User: The target is a cupin domain-containing protein from the Bacteroidota/Chlorobiota group.

Target sequence: MSDNISQQFTGDYWYKKLKLKPHPEGGYYREVYRSSELVKAEHLPERFKGARTFSTAIYFMLTIGERSRVHRIKSDEVWHFYRGLPLVIHMFGSNGSYNAVRLGSNPERGERYQYMVPAGTWFGVTVDESETGSDETVREDYSLAGCTVAPGFDFEDFEMAGDQILSAYPGYQDVLRRLL

Starting binder: SLAERLKGFSPDEAFDIQVFAHFAKYYKRKHGSNLEPFYNKFVKRNPDASDDVVKELREIVEELQ

In silico complex, binder last:
């Protein structure tokens, strides 16, 4: 028996199949779940200044050359790797530290399927392009993931980093600048 | 206010407009008050956006510039 179609997909395929929307800074997203129930602010940690849904979930996709710029939210955010090139989550800690984790399907290279970014952590995301175009087969040109946020995502909690945080991370300014 | 104007859009459209507004403010902070490059790139990448959505995005840009 001969196989007639490759199982490799492109970012354009997923864009259309999952009905993703272009993100203003690059990449693609679609919110697929928002809980219909609310937790009142009085029953949330004090950092939340209003009611929040129980949880939200999105698809998130980056293509080669795109990135998610450094931001933070007031909820824990669980990243779920689905398919494609590995992702790198770059985290900048309150003590001036830097840590990075790889999301992907190859545990032999230290890649994980899931990772939780704690509330309040500055982080950005890149595609690991080290494997692109290096062999005779067509390579995937995207990284597809999901993000689950609880309490649910709200723009009141969302903050993009500015250049002012550079001084807090000496030794990591090159990576931070690429993500600002 | 944007919150009042968003009531006239579907939930999906309202969310997308909020994404646009938030990143327009970020763009302004980083690159200055000329938002035309940001607006033009977004509209080009969103050809299926309704006329009403595009009008709202233009209004946001005019308010921030």
């Amino acid at each position: 028996m001969s196989d007639n179609i490759s199982q490799q997909f492109t970012g354009d395929y997923w864009y259309k199949k999952l009905k993703l929307k272009p993100h203003p800074e690059g990449g693609y997203y679609r919110e697929v779940y928002r809980s219909s129930e609310l937790v009142k602010a009085e029953h949330l940690p004090e950092r939340f200044k209003g009611a929040r849904t129980f949880s939200t979930a999105i698809y998130f996709m980056l293509t080669i050359g795109e990135r998610s710029r450094v931001h933070r939210i007031k909820s824990d955010e669980v990243w779920h790797f689905y398919r494609g090139l590995p992702l790198v989550i770059h985290m900048f800690g309150s003590n001036g530290s830097y840590n990075a984790v790889r999301l992907g399907s190859n545990p032999e290279r230290g890649e994980r399927y899931q990772y939780m970014v704690p509330a309040g952590t500055w982080f950005g995301v890149t595609v690991d392009e080290s494997e692109t175009g290096s062999d005779e087969t067509v390579r995937e040109d995207y990284s597809l993931a999901g993000c689950t946020v609880a309490p649910g995502f709200d723009f009141e909690d969302f903050e993009m980093a500015g250049d002012q945080i550079l001084s807090a991370y000496p030794g990591y300014q090159d990576v931070l600048r690429r993500l600002l | 206010s944007l919150a009042e104007r968003l009531k006239g859009f579907s939930p999906d459209e309202a969310f997308d407009i909020q994404v646009f507004a938030h990143f327009a403010k970020y763009y302004k902070r980083k690159h200055g008050s000329n938002l035309e490059p940001f607006y033009n790139k977004f509209v080009k990448r969103n050809p299926d956006a309704s006329d009403d959505v595009v009008k709202e995005l233009r209004e946001i840009v005019e308010e921030l510039q």

All structures and binding outcomes here are predictions from modelled complexes, not measurements.

In round 1, what does Q18K do to the binder?

Model: Q18, on the binder's second helix, rests against target F155. Predicted affinity is about the same with lysine, so the parent stays. K18 only grazes F155, which suggests that the glutamine's contact contributes little.

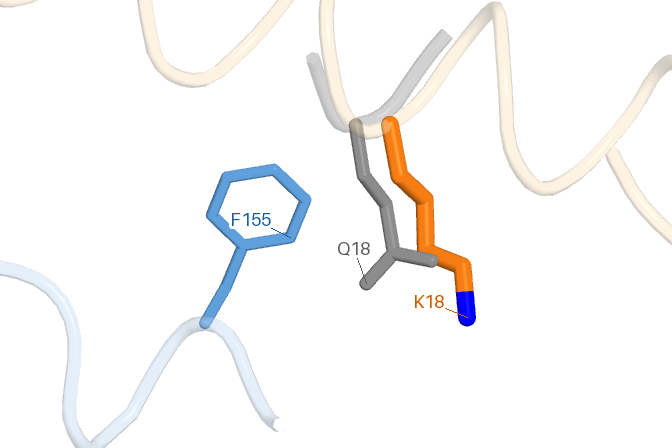
Q18K beside target F155, with the old side chain gray, the new one orange and target residues blue. These views use one predicted model apiece and draw its polar contacts as dashes; the text goes by what most predictions agree on, which may be fewer bonds.

User: What about D16Y in round 2?

Model: Binder D16 lies against target K21, forms a salt bridge with it and hydrogen-bonds to target Y29. Predicted affinity hardly moves, and the edit is not kept. Tyrosine still touches K21 but makes neither polar interaction, so those appear replaceable.

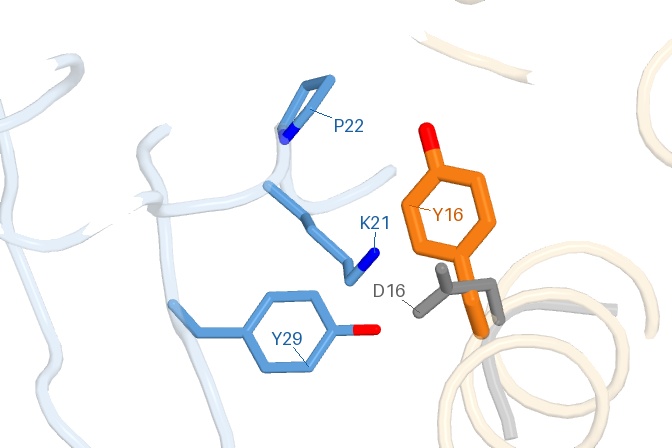
D16Y with target K21, P22 and Y29.

User: Round 3 is F15L+R29L+F38E. How does it fare?

Model: Binder F15 sits against target Y29, F153 and F155, binder R29 hydrogen-bonds to the backbone of target M160, and binder F38 touches target P24. Predicted affinity falls sharply. The model cannot place this variant reliably, leaving its contacts unknown. Losing aromatic packing is a plausible cause, but no single edit can be blamed.

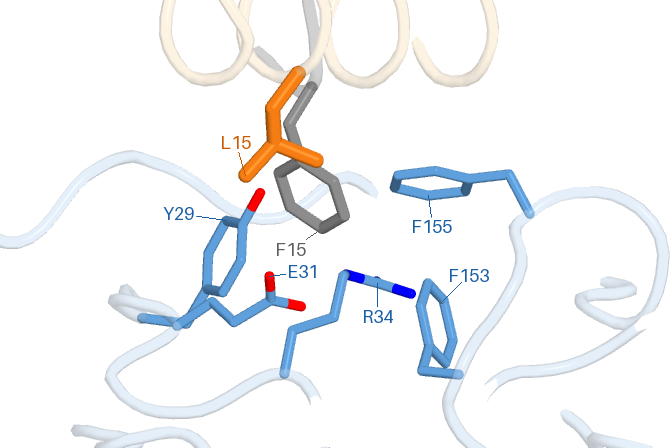
F15L with target Y29, E31, R34, F153 and F155.

User: And F38W alone, in round 4?

Model: F38 reaches target P24 from the binder's third helix. With tryptophan, the design is less likely to bind, by the model. No dependable bound arrangement emerges, so it is only a guess that the larger ring fits poorly beside the proline.

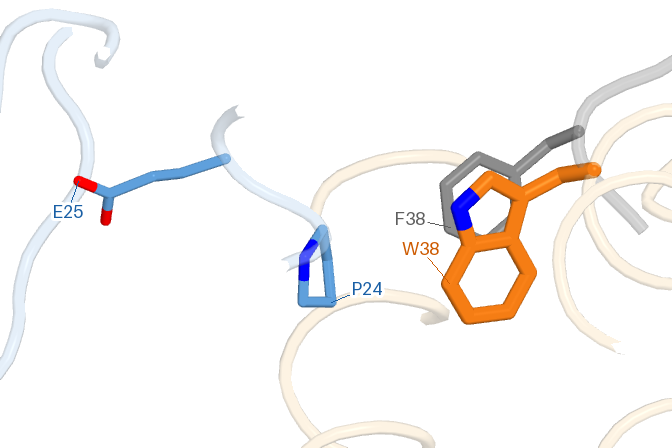
F38W with target P24 and E25.

User: What happens with N46D in round 5?

Model: N46, in a binder loop, touches target P22. Predicted affinity stays level, and the starting design remains the parent. Aspartate keeps that contact and adds a hydrogen bond to target Y15, while binder R45 gains one to the backbone of target G27. However, binder D16 loses its salt bridge and binder F15 leaves target F155, so gains and losses may cancel.

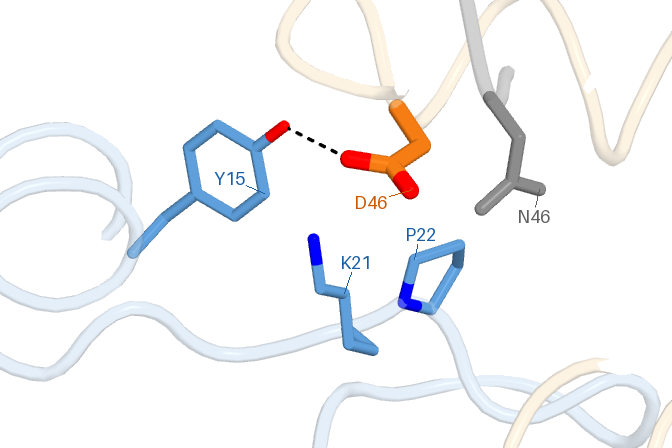
N46D with target Y15, K21 and P22.

User: Round 6 tries H22F. What follows?

Model: Binder H22 lies against target F155 and F158. Predicted affinity rises, and this design becomes the parent. Phenylalanine keeps both partners and also reaches target M160. A nonpolar ring probably suits this patch of aromatic and methionine side chains better than the polar imidazole does. Elsewhere, binder R45 gains a hydrogen bond to the backbone of target G27, and binder F15 loses touch with target F155.

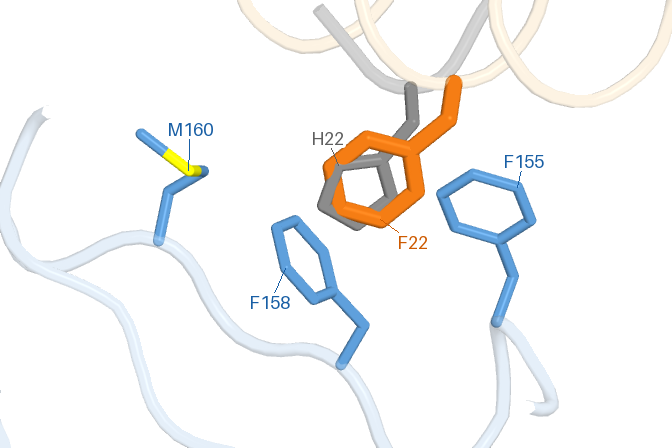
H22F with target F155, F158 and M160.

User: How does D16I+F23R+S50T do in round 7?

Model: Binder D16 engages target K21 and Y29, while binder F23 nestles among target H23, P24, E25, F158 and M160. Binder S50 has no lasting contact. There is a large decrease in predicted affinity, and the model finds no trustworthy placement. Putting a charge into the largely nonpolar surroundings of F23 is a likely cause, though this round does not separate the edits.

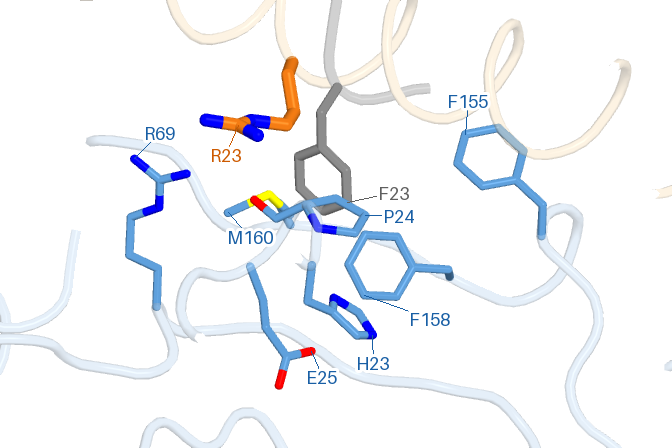
F23R with target H23, P24, E25, R69, F155, F158 and M160.

User: What does F22P do in round 8?

Model: The parent's F22 touches target F155, F158 and M160. Predicted affinity falls, so phenylalanine stays. Of those partners proline retains only F158, and binder Y26 comes away from target E25. The smaller side chain covers less of the patch, and proline, lacking a backbone amide hydrogen, may also disturb the helix.

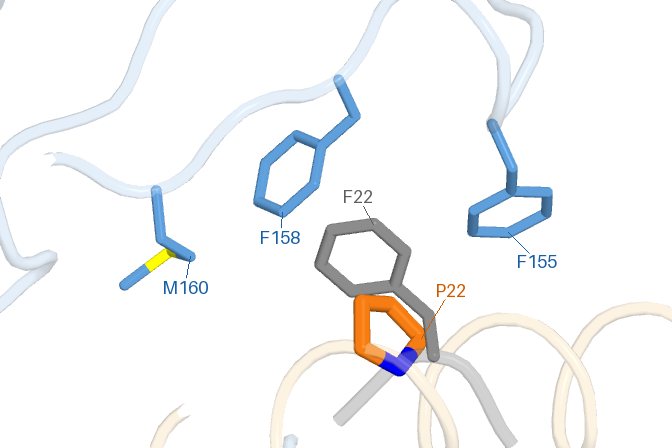
F22P with target F155, F158 and M160.

User: Round 9 is Y26R. What does the model say?

Model: Binder Y26 leans on target E25 and M160. Predicted affinity increases, and Y26R joins H22F in the parent. Arginine preserves both contacts and forms a salt bridge with E25, although it also sits near the positive charge of target R69. The bridge could help, but so could exchanging a rigid ring for a flexible polar chain at this charged spot.

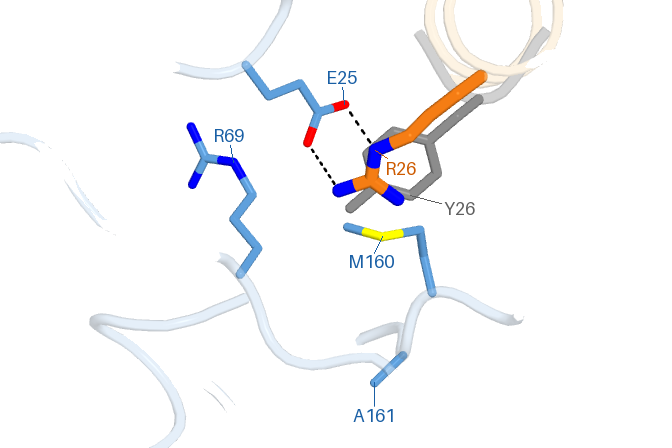
Y26R with target E25, R69, M160 and A161.

User: And F15L+F22S+F23L in round 10?

Model: Binder F15 now touches target Y29, E31 and F153. Binder F22 and F23 share target F158 and M160, with the first also reaching F155 and the second H23, P24 and E25. By the model, the variant is far less likely to bind. Its position is too uncertain to read contacts from. Removing these rings together probably strips out much of the nonpolar interface, with each edit's share unknown.

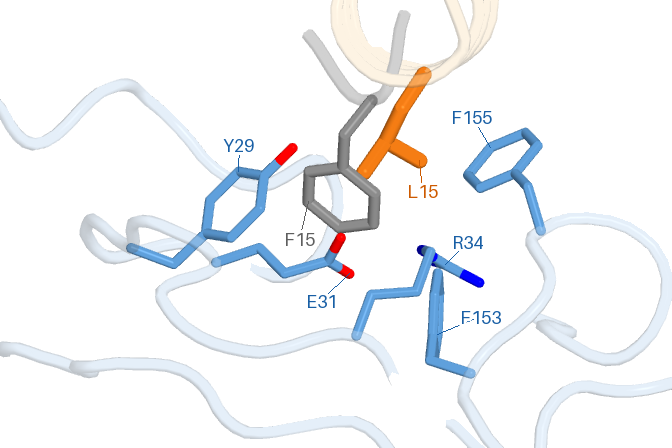
F15L with target Y29, E31, R34, F153 and F155.

User: What comes of R45E in round 11?

Model: Binder R45 lies along target P22 and hydrogen-bonds to the backbone of target H23. Predicted affinity falls steeply. Glutamate makes no lasting contact, and binder F38 and F42 both lose target P24. Since glutamate cannot donate a hydrogen bond to a backbone carbonyl, the edit may release an anchor for the third helix.

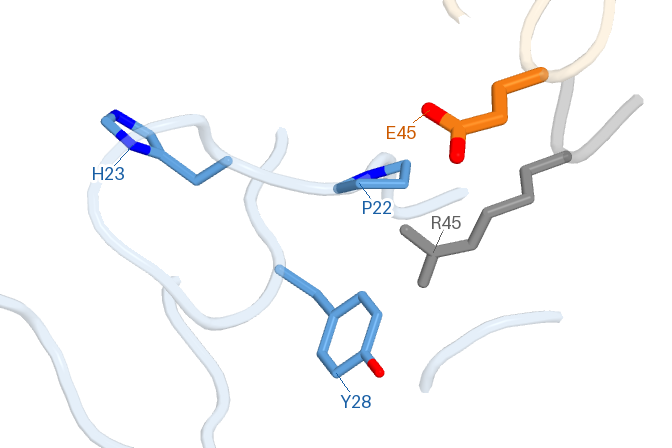
R45E with target P22, H23 and Y28.

User: Round 12 combines P11Q+D16H+L57A. What is the result?

Model: Binder P11 just brushes target E31, binder D16 has its salt bridge to target K21 and hydrogen bond to target Y29, and binder L57 makes no persistent contact. Predicted affinity rises, and all three edits enter the parent. Q11 settles against target R34, H16 keeps only packing with K21, and A57 stays out of the interface. Binder N46 regains target P22, while binder F42 loses target P24. The new R34 contact may contribute, but the credit belongs to the set.

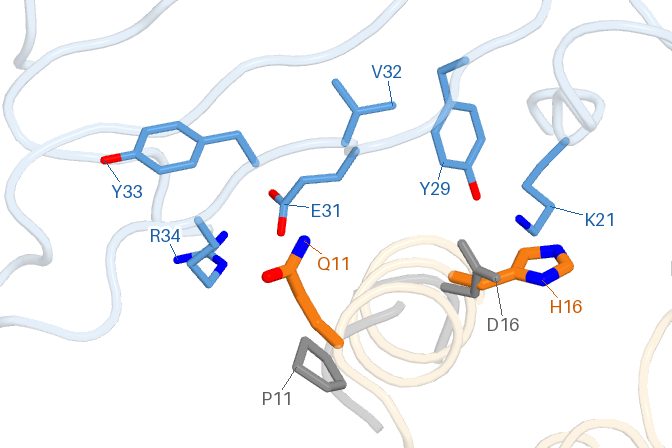
D16H and P11Q with target K21, Y29, E31, V32, Y33 and R34.

User: How about R45K in round 13?

Model: Binder R45 still holds target P22 and the backbone of target H23. Predicted affinity is essentially unchanged, and arginine is retained. Lysine only skims target Y15 and P22, without the hydrogen bond. That bond therefore looks dispensable, and the trouble with glutamate may lie more in its negative charge.

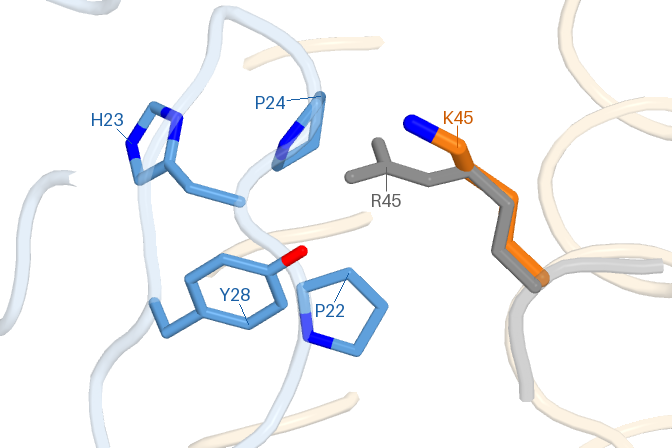
R45K with target P22, H23, P24 and Y28.

User: Round 14 takes F23R by itself. What happens?

Model: Binder F23 spans target H23, P24, E25, F158 and M160. Predicted affinity decreases greatly. Arginine loses that packing and ends up near target R69, a like charge. The binder shifts, its Q11 moving from target R34 to D154 and F155, and its D12 losing a salt bridge to target R30. This edit alone is enough for a large loss, probably because the ring helps seat the whole binder.

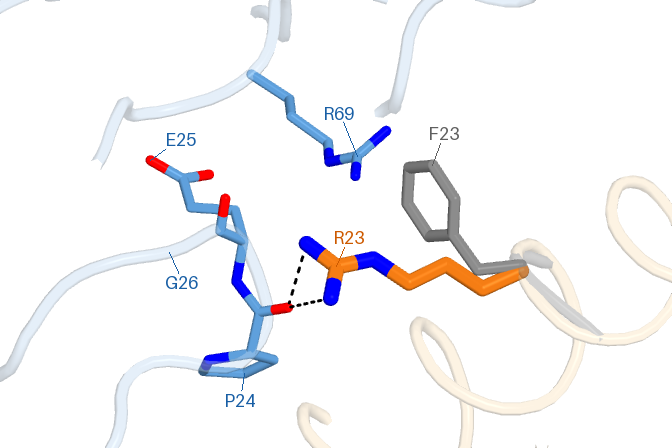
F23R, with the old binder overlaid on the new pose, beside target P24, E25, G26 and R69.

User: What does Q11L do in round 15?

Model: Binder Q11 rests on target R34. The model makes the leucine variant less likely to bind, so glutamine stays. Leucine actually touches more of the target, covering E31, V32, Y33 and R34, so the contacts do not explain the result. Possibly a polar side chain is better suited to lying beside the charged E31 and R34.

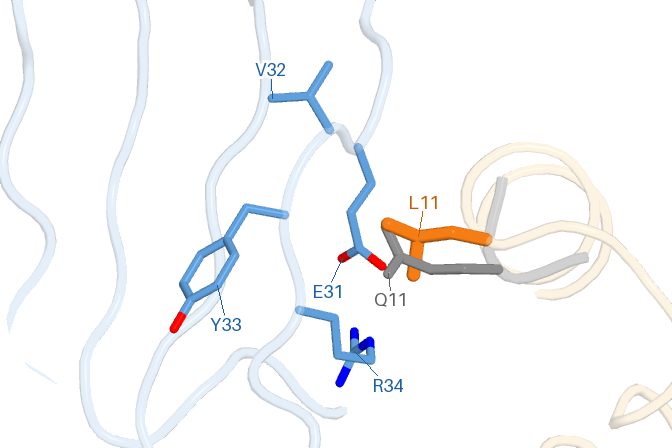
Q11L with target E31, V32, Y33 and R34.

User: And R26E in round 16?

Model: Binder R26 touches target E25 and M160, forming a salt bridge with E25 while lying near target R69. Predicted affinity holds about steady, and the parent is unchanged. Glutamate has only a glancing contact with M160. With charge reversal tolerated, the salt bridge is a weak explanation for round 9. Replacing tyrosine may matter more, or repulsion from R69 may offset arginine's attraction to E25.

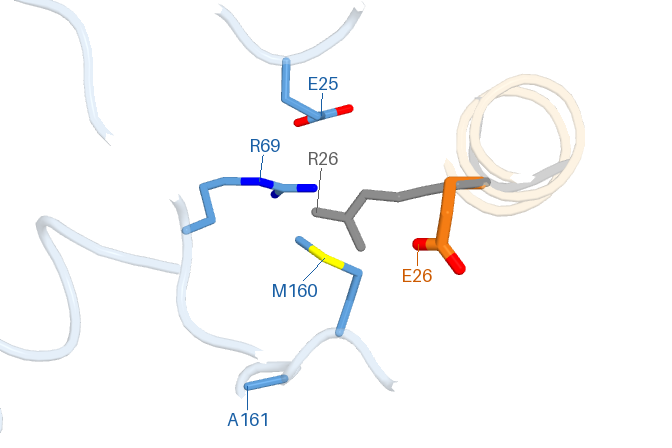
R26E with target E25, R69, M160 and A161.

User: Round 17 is Q18F+F23N+R26V. How does it go?

Model: Binder Q18 touches target F155, binder F23 sits between the target's H23 to E25 stretch and its F158 and M160, and binder R26 meets target E25 and M160. Predicted affinity falls a long way. In a shifted complex, F18 still touches F155, N23 hydrogen-bonds to target R69, and V26 has no stable partner. Binder F15 also loses target Y29 and E31. The resemblance to round 14 points toward the loss of F23, without isolating it.

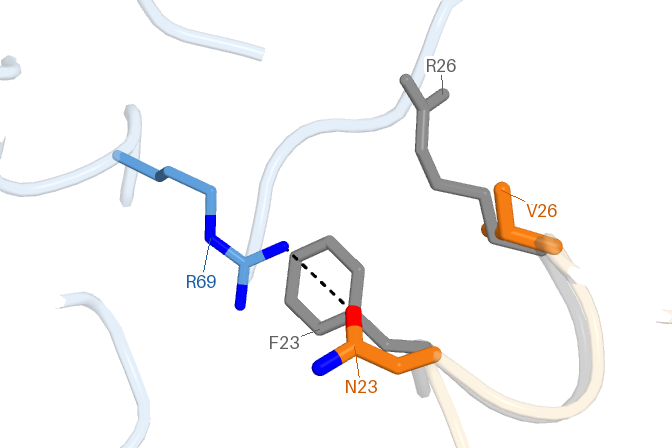
F23N and R26V, with the old binder overlaid on the new pose, beside target R69.

User: What about H16P+F23A+K30Q in round 18?

Model: Binder H16 touches target K21, binder F23 fills its site around target P24 and F158, and binder K30 is near the like-charged target R69. This design is much less likely to bind, by the model. The binder moves again: P16 meets target P24, neither A23 nor Q30 holds a contact, and binder V19 leaves target Y29. Both the missing ring and a proline within the helix could be responsible.

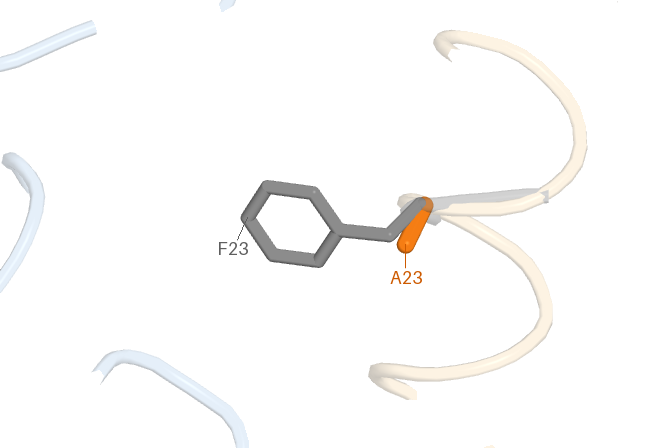
F23A, with the old binder overlaid on the new pose and no target residue near enough to draw.

User: Which design is best overall, and what does this target want from a binder?

Model: The best is the round 12 design, carrying P11Q+D16H+H22F+Y26R+L57A. Its predicted affinity is far above that of the start, and its interface is modelled with confidence.

Final binder: SLAERLKGFSQDEAFHIQVFAFFAKRYKRKHGSNLEPFYNKFVKRNPDASDDVVKEAREIVEELQ

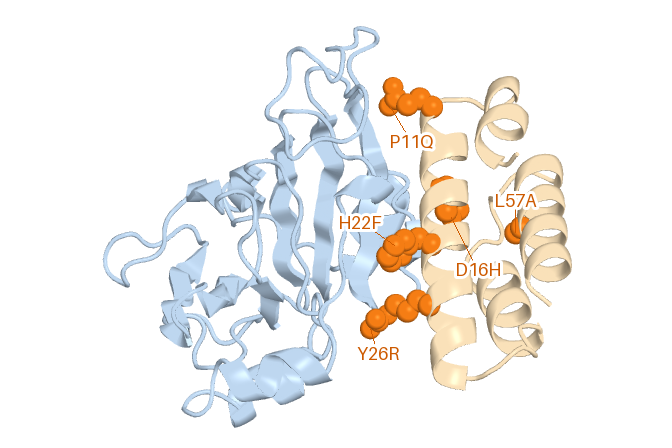
The whole final complex, with the target pale blue, the binder pale orange and side chains that differ from the start as orange spheres.

The predictions favor a helix with an aromatic, nonpolar face. Binder F23 has the clearest support, bridging target P24 and its neighbours to F158 and M160. Binder F22 covers target F155, F158 and M160, and does better than histidine or proline. Binder F15 and V19 extend this face toward target Y29, though neither is tested alone.

Around that core, the model prefers phenylalanine to tryptophan at binder position 38, a positive arginine or lysine at 45, and glutamine to leucine at 11. At binder position 26, arginine outperforms tyrosine and glutamate does about as well as arginine, suggesting a flexible polar side chain of either charge. Binder positions 16, 18 and 46 tolerate the single edits tried.

The predictions argue against replacing F23, removing several interface rings together, putting proline in the middle of the contact helix, or placing a negative charge at binder position 45.